Fitting a small β-sheet binder to an EthD domain

How does a small protein hold on to a surface that is partly charged and partly greasy? On this target, an EthD domain-containing protein from Sphingomonadaceae, arginines and an aspartate lay along a helix, close to small residues, exposed backbone and hydrophobic loops. A binder had to cover the nonpolar parts without stranding polar groups away from water.

The target sequence was: MFSLFLTFVHPDAARRLSVREHDRVAALVRSVPGLHRAHLFTPDIARDRYFDDGPSPMLTLQLYFPQLQTLEAAAAEGGALASLFGGLFPSLAAAEVEQQAMWTRPFATPASDMPDDITPCSYLVHYPGQPEDLSVWLRYYFANHARIMGTFPGVLEVEVFSCVDWVSQLPARHVAYFQRNRIMFESAAALEGALNSPVREEMKADRALFPPFSGTNIHFPMATDTVFGPRFAPFARGDA

The starting design, a 66-residue minibinder with five strands, was: DDDDIELIFLNVYPDNDGNSLLAMIIFKYKGYTFFVFVYKYDGDIYFIIYIFDDDSDNKYKFIIKV

Structure prediction before any mutation:
């Protein structure tokens, strides 16, 4: 699936969405035509002994589309996502906004089902630099690093994202992270526990073997609220 | 007491052959904010209505097939 990332960076790093703003964003996002599902990511706390990349963004949206043209229609002038920028949300209006569409690659985890009644936490990781050879770098990452990610104790999901060419009319800055990834846990405490496990040391050792690339990688622990696109199956016929 | 509707957002979209959003309407009325989405889905027309209380965390959702 294609993932549209929208990241809202508020100038006040402590700023949070209100419950009402969060609910209204969720209602708007889940109503986007052709949306499969979306994640609303908000700041959370999970200590990583190797990295402190500062505060998480106030909001990151990840919107899943089966078709790229449907993603692009949502990001078009007058598309459903344009209403996020129309001043309906005071916290969003004050933020600097980044946008990027990417290809989503899921990786296997030991988890067979999602636990009920959890407040999931994701670790979002972004690579802003450039590899010397993108295909060589991605091949190594998919074959090695992503497999290790699937062995974190308690990991529920592993996704790795790569670039796609796409079009947008949203008033947000185009960014070109050459790779992003996301691992998800049942809580921020579960994520922190995983980051203190032996698998974290395997990840560090494998990172030293990456093919040549510039820049670093940036890590944000983020609480995860998942919403699904419109479903009309309960209504077989119209009632007046 | 005057019943003033404050229109916040209105857009009307082209109808296509597939599933599509036909209109998005957002307005305030009597301390509530309404999000109204008009969909064509599998040949039928649906209204998805969200009602948000402006003074609390209360919210409501309705789906109406036309």
């Amino acid at each position: 699936m294609f993932s549209l990332f929208l990241t809202f960076v508020h100038p006040d790093a402590a700023r949070r969405l209100s419950v009402r703003e969060h609910d209204r964003v969720a209602a708007l996002v889940r109503s986007v035509p052709g949306l499969h599902r979306a994640h609303l990511f908000t700041p959370d706390i999970a200590r990583d002994r190797y990295f402190d990349d500062g505060p998480s963004p106030m909001l990151t949206l990840q919107l899943y589309f089966p078709q790229l043209q449907t993603l692009e229609a949502a990001a078009a002038e007058g598309g459903a996502l344009a209403s996020l920028f129309g001043g309906l949300f005071p916290s969003l209006a004050a933020a600097e906004v980044e946008q990027q569409a990417m290809w989503t690659r899921p990786f296997a985890t030991p988890a067979s089902d999602m636990p009920d009644d959890i407040t999931p936490c994701s670790y979002l990781v972004h690579y802003p630099g450039q590899p010397e050879d993108l295909s060589v770098w991605l091949r190594y990452y998919f074959a090695n690093h992503a497999r290790i990610m699937g062995t974190f104790p308690g990991v529920l999901e592993v996704e790795v994202f790569s670039c796609v060419d796409w079009v947008s009319q949203l008033p947000a800055r185009h960014v070109a992270y050459f790779q992003r990834n996301r691992i998800m846990f049942e809580s921020a405490a579960a994520l922190e526990g995983a980051l203190n496990s032996p698998v974290r040391e395997e990840m560090k050792a494998d990172r030293a073997l990456f093919p040549p690339f510039s820049g670093t990688n940036i890590h944000f622990p983020m609480a995860t609220d998942t919403v699904f696109g419109p479903r009309f199956a309960p209504f077989a016929r119209g009632d007046a | 007491d005057d019943d003033d509707i404050e229109l916040i957002f209105l857009n009307v979209y082209p109808d296509n052959d597939g599933n599509s959003l036909l209109a998005m309407i957002i307005f305030k009325y009597k301390g509530y904010t309404f999000f109204v989405f008009v969909y064509k889905y599998d040949g039928d027309i649906y209204f998805i209505i969200y009602i948000f209380d402006d003074d609390s965390d209360n919210k409501y959702k309705f789906i109406i097939k036309v």

Every structure and every change in binding here came from computation, not from experiment. Each round edited the best design so far, the incumbent, and was judged against it.

Round one changed the binder's Tyr39 to Arg, Tyr50 to Thr and Asp57 to Leu. Tyr39 had hydrogen-bonded to the backbone of target Ser31 and rested against Pro230 and Phe232. Tyr50 had covered target Ala27 and Arg30, and Asp57 had formed a salt bridge with target Arg20. The mutations severely compromised predicted affinity. No reliable pose emerged, and with rings and a charge pair removed together, no single edit could be blamed.

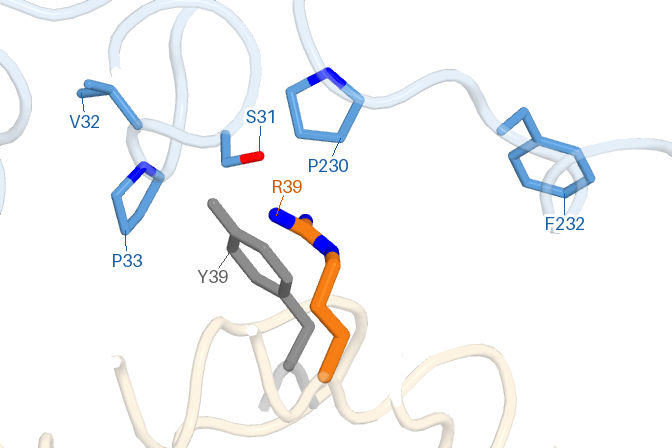
Tyr39 to Arg near target Ser31, Pro33, Pro230 and Phe232, with the old side chain gray, the new one orange and the target's residues blue. Dashes in these pictures mark polar contacts in a single prediction; the text counts only contacts that most of the models share.

Round two changed Ser56 to Asp, in a binder loop where the serine's backbone had hydrogen-bonded to target Arg20. The computed result was weaker binding, with an uncertain pose. An acid near an arginine might have seemed attractive, but this loop was already rich in aspartate, and another may have disturbed its shape.

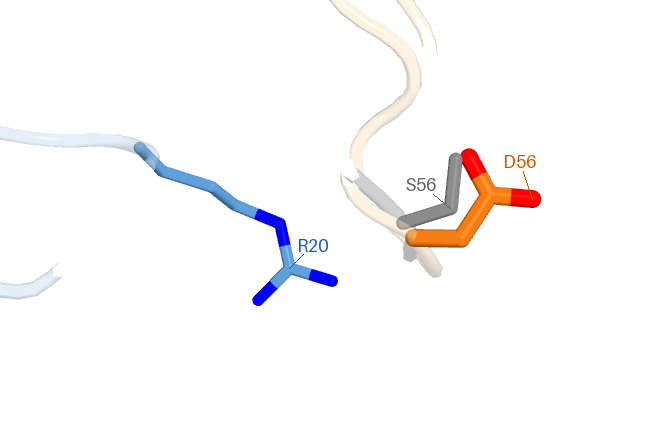
Ser56 to Asp beside target Arg20.

Round three changed Asn11 to Asp on the first strand, where the asparagine had hydrogen-bonded to the backbone of target Gly78. Set against the incumbent, the variant was predicted to be inferior, and it could not be placed with confidence. An amide can donate a hydrogen bond to a backbone carbonyl and a carboxylate cannot, which plausibly explained the loss.

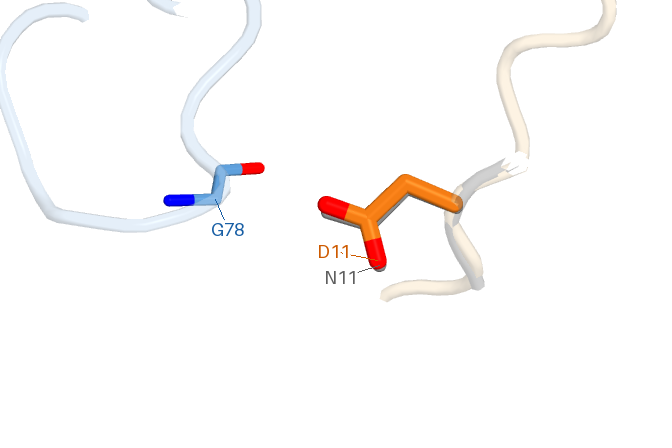
Asn11 to Asp near target Gly78, with the variant laid onto the earlier design's pose.

Round four changed Tyr39 to Asn, Phe52 to Tyr and Lys61 to Trp. Tyr39 had spanned target Ser31, Pro230 and Phe232, Phe52 had lain over target Asp23, Arg24 and Ala27, and Lys61 had sat near the like charge of target Arg30. Put simply, the modelled binder stuck far less tightly. Its pose was unresolved, but any relief of repulsion may have been outweighed by losing the ring at position 39 or by the other substitutions.

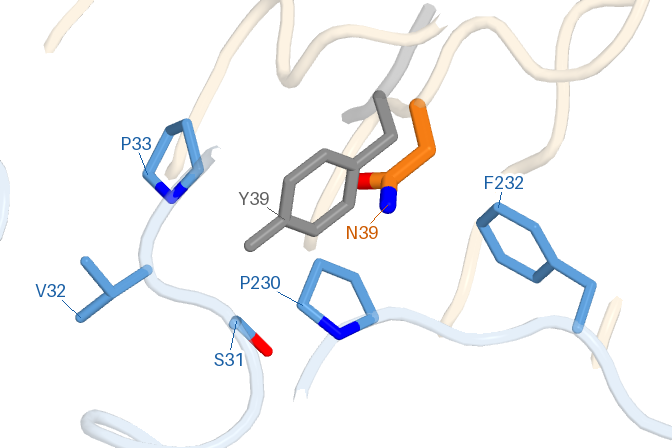
Tyr39 to Asn near target Ser31, Pro33, Pro230 and Phe232.

Round five changed Phe9 to Tyr, Tyr13 to Phe and Tyr39 to Trp. The old rings had touched target Ser83, Gly79 and the patch around Ser31, respectively. With these edits in place, the target was predicted to be engaged far better, and the variant became the incumbent. Tyr9 stayed on Ser83, while Phe13 added target Ala80. Trp39 gave up the hydrogen bond but reached target Pro33 alongside Ser31, Pro230 and Phe232. Broader nonpolar coverage probably helped, since prolines stack well against aromatic rings, though the credit belonged to the set.

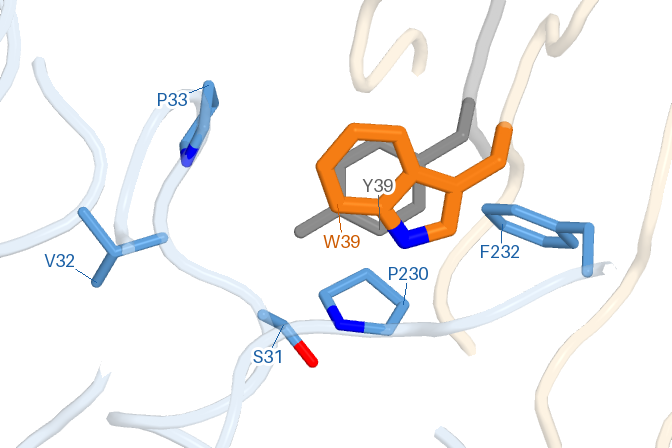
Tyr39 to Trp among target Ser31, Pro33, Pro230 and Phe232.

Round six changed Tyr46 to Lys, Ile48 to Met and Ser56 to Tyr. The first two, on the fourth strand, had leaned on target Phe232, while Ser56 now only grazed target Arg20. Once these edits were made, the binder was expected to grip far more loosely. No trustworthy pose remained. A charge beside the phenylalanine, a more flexible neighbor or a bulky loop residue could each have hurt.

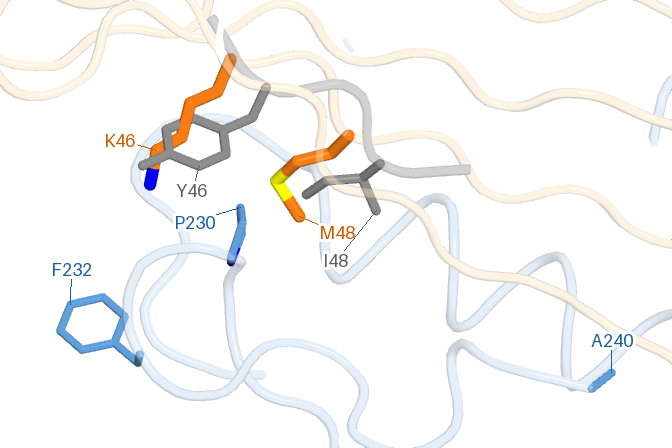
Ile48 to Met and Tyr46 to Lys near target Pro230 and Phe232.

Round seven changed Met24 to Gln on the second strand, where the methionine had rested on target Ala80. The mutation boosted predicted affinity and was carried forward. Gln24 kept that contact and hydrogen-bonded to target Ser31 and the backbone of Ala80. Elsewhere, the binder's Phe35 reached target Phe89, and its Phe37 reached target Ala27. Glutamine apparently offered similar reach to methionine, with a polar tip that could link the two target helices.

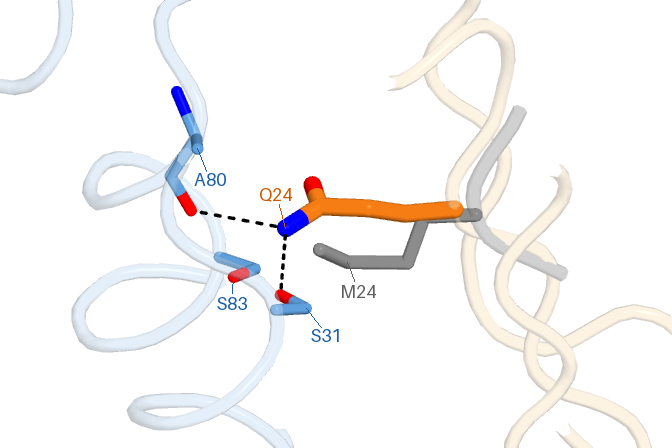
Met24 to Gln near target Ser31, Ala80 and Ser83.

Round eight changed Tyr46 to Val, replacing a ring that had touched target Phe232. Computed binding was essentially unaltered, and the incumbent stayed. Valine still met Phe232, suggesting that a modest nonpolar side chain was enough here.

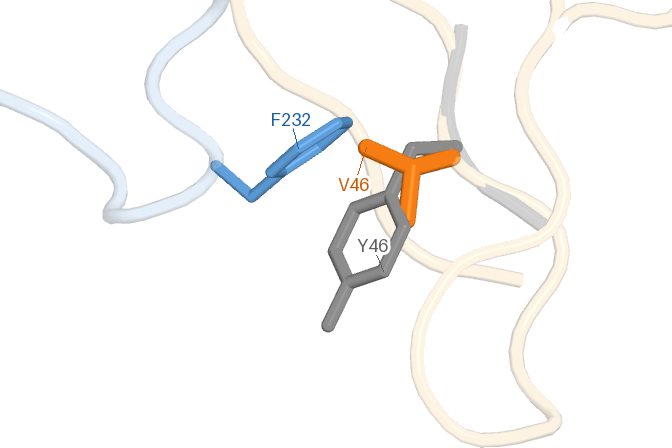
Tyr46 to Val beside target Phe232.

Round nine changed Asn11 to Ser, Lys59 to Gln and Phe62 to Asn. Asn11 had bonded to the backbone of target Gly78, Lys59 had formed a salt bridge with target Asp23, and Phe62 had no lasting target contact. Compared with the incumbent, predicted binding was greatly inferior. Ser11 hardly reached Gly78, Gln59 traded the salt bridge for a hydrogen bond, and Asn62 stayed clear of the target. The shortened side chain at 11 was one suspect, and asparagine, a poor strand former, may also have weakened the binder's sheet.

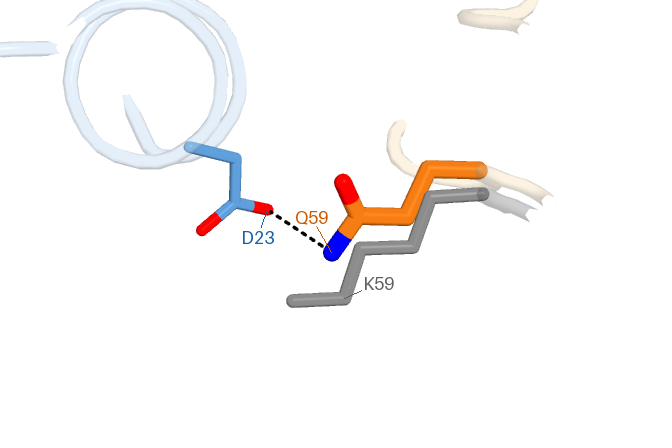
Lys59 to Gln beside target Asp23.

Round ten changed Leu21 to Val, Asp53 to Phe and Phe62 to Leu. Leu21 had touched target Pro33, Asp53 had skimmed target Arg20 and Arg24, and Phe62 had lain away from the interface. In short, the binder was predicted to stick much less tightly. Val21 added target Ser31 and Pro230, while Phe53 and Leu62 found nothing new. The binder's Tyr9 bonded to the backbone of target Gly79, and its Phe13 shifted from Gly79 to Pro33. Its Gln24, however, lost its hydrogen bonds, so the rearrangement may have cost more than the fresh contacts returned.

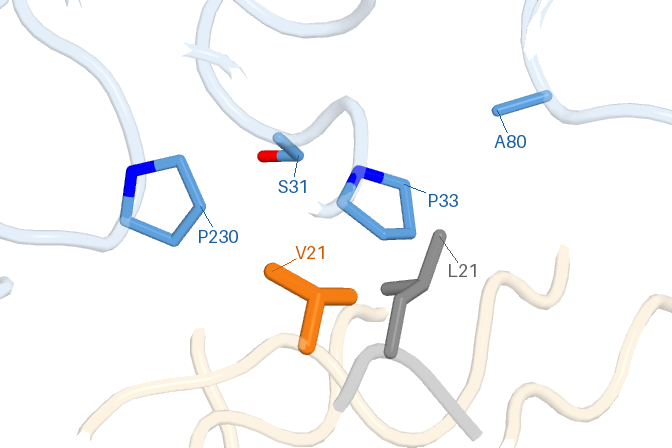
Leu21 to Val near target Ser31, Pro33, Ala80 and Pro230.

Round eleven changed Gln24 to Phe, Tyr41 to Ser and Lys59 to Arg. Gln24 had linked target Ser31 and Ala80, Tyr41 had lain against target Phe232, and Lys59 had paired with target Asp23. With these in place, modelled engagement was far worse, and the pose was undetermined. Arginine preserved the charge, so suspicion fell mainly on losing the amide at 24 and the ring at 41.

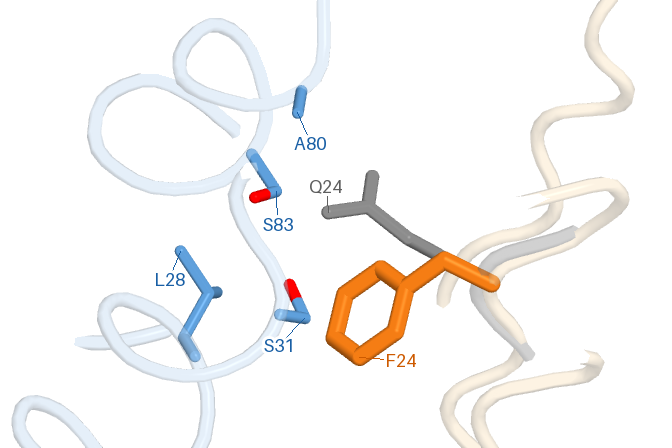
Gln24 to Phe near target Leu28, Ser31, Ala80 and Ser83, with the variant laid onto the earlier design's pose.

Round twelve changed Gln24 to Ser, Phe35 to Ser and Phe52 to Tyr. The glutamine had bonded to target Ser31 and Ala80, Phe35 had touched target Arg24 and Phe89, and Phe52 had covered target Asp23, Arg24 and Ala27. Once edited, the binder was expected to hold far more loosely, and no dependable pose was found. Serine was probably too short for either job. Tyr52 had now appeared twice in poor variants, but never alone.

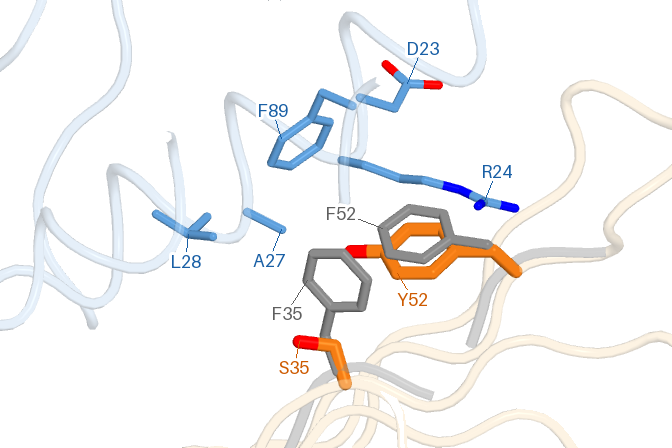
Phe52 to Tyr and Phe35 to Ser near target Asp23, Arg24, Ala27, Leu28 and Phe89, with the variant laid onto the earlier design's pose.

Round thirteen changed Phe37 to Trp on the third strand, where the ring had sat on target Ala27 and Ser31. The mutation sharply reduced predicted affinity. Yet Trp37 kept those contacts, added target Leu28 and hydrogen-bonded to the backbone of Ala27, while the binder's Tyr46 reached target Phe235. The contacts did not explain the loss; perhaps the larger ring fitted against the helix only with strain.

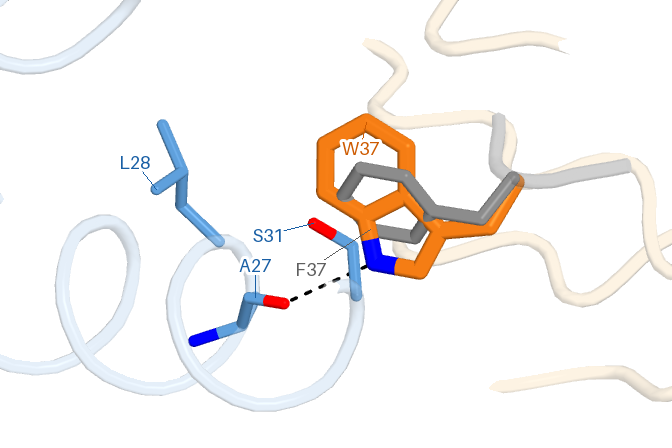
Phe37 to Trp against target Ala27, Leu28 and Ser31.

Round fourteen changed Tyr41 to Trp, Tyr46 to Leu and Asp57 to Gln. Both tyrosines had touched target Phe232, and Asp57 had met target Val19 and paired with Arg20. The calculation gave much weaker binding and no settled pose. Since valine had been tolerated at 46, the bulkier ring at 41 or the lost salt bridge seemed likelier causes.

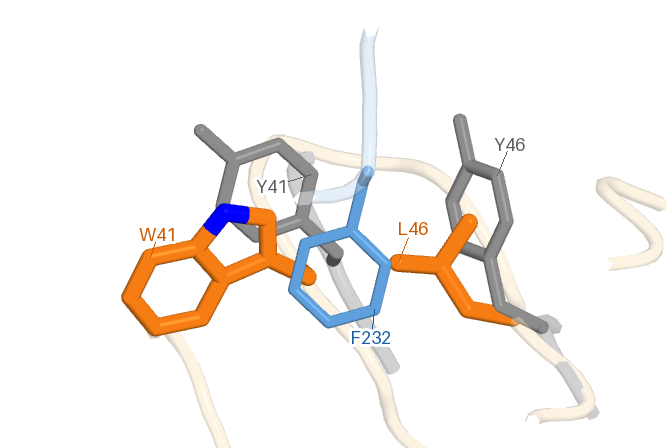
Tyr41 to Trp and Tyr46 to Leu near target Phe232, with the variant laid onto the earlier design's pose.

Round fifteen changed Gln24 to Met, Lys59 to Phe and Phe62 to Tyr. Gln24 had bridged target Ser31 and Ala80, Lys59 had paired with target Asp23, and Phe62 had made no steady contact. Against the incumbent, predicted binding proved far inferior. Met24 touched target Leu28 without hydrogen bonding, Phe59 lay on Asp23, and Tyr62 remained uninvolved. The binder's Phe35 also lost target Phe89. Undoing the earlier glutamine gain probably accounted for part of the drop.

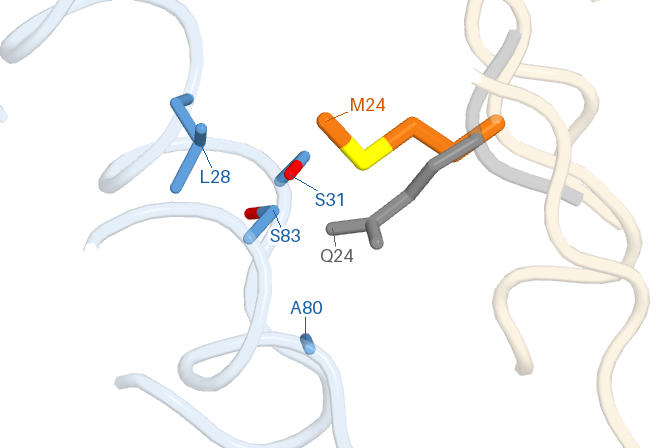
Gln24 to Met near target Leu28, Ser31, Ala80 and Ser83.

Round sixteen changed Ile63 to Val on the fifth strand, where the isoleucine had only brushed target Arg231 and Phe235. Put simply, the modelled binder stuck about as before, and the incumbent was kept. Val63 touched target Phe232, but exchanging similar branched side chains at this edge apparently mattered little.

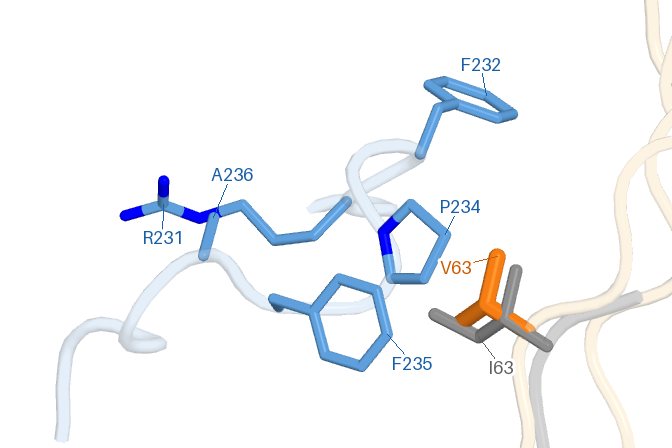
Ile63 to Val near target Arg231, Phe232, Pro234 and Phe235.

Round seventeen changed Ile8 to Leu, Lys59 to Tyr and Ile63 to Val. Ile8 had touched target Leu88, Lys59 had formed its salt bridge with target Asp23, and Ile63 had grazed target Arg231 and Phe235. With these edits in place, the target was predicted to be engaged better, and the variant took over. Leu8 stayed on Leu88, Tyr59 lay on Asp23 without a salt bridge, and Val63 met Phe232. The binder's Tyr9 gained target Gly86 and a hydrogen bond to the backbone of Ser83, and its Lys28 no longer sat near target Arg24. Because Val63 alone had been neutral, the gain probably involved Leu8, Tyr59 or both, perhaps by reseating the sheet.

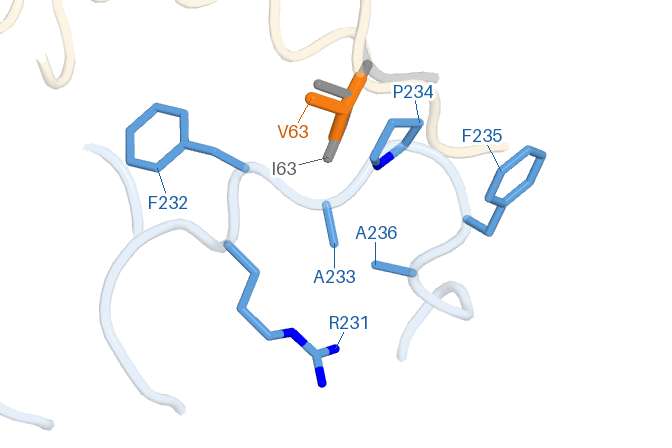
Ile63 to Val near target Arg231, Phe232, Pro234 and Phe235.

That variant was the best overall, with a confidently modelled interface and far better predicted binding than the start. It carried Leu8, Tyr9, Phe13, Gln24, Trp39, Tyr59 and Val63.

Its sequence was: DDDDIELLYLNVFPDNDGNSLLAQIIFKYKGYTFFVFVWKYDGDIYFIIYIFDDDSDNYYKFVIKV

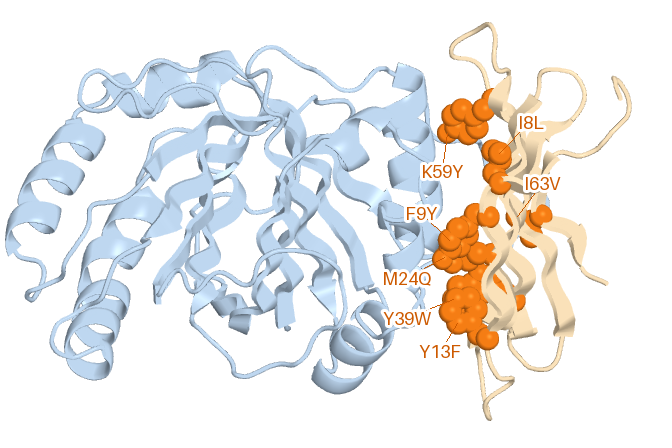
The final complex, with the target pale blue, the binder pale orange and the side chains that differ from the start as orange spheres.

What, then, did this target want? The predictions favored a largely aromatic face, with the binder's Phe35, Phe37, Tyr50 and Phe52 along the helix from target Asp23 to Ser31, and its Trp39 reaching target Pro33, Pro230 and Phe232. Binder positions 41, 46, 48 and 63 supplied further nonpolar cover for Phe232, with valine sufficient at 46. On the other flank, the binder's Leu8, Tyr9 and Ile26 met target Leu88, and its Phe13 covered target Gly79 and Ala80.

They also favored well-placed polar groups, above all the amides of binder Asn11, for the target's Gly78 backbone, and binder Gln24, for target Ser31 and Ala80. Aspartates at binder positions 54 and 57 stayed paired with target Arg24 and Arg20, whereas the salt bridge from position 59 was dispensable. The clearest things to avoid were aspartate at 11 or 56 and tryptophan at 37, each unfavorable alone. Small or charged replacements for the interface rings, and loss of the glutamine at 24, also looked risky, though they had been tried only alongside other edits.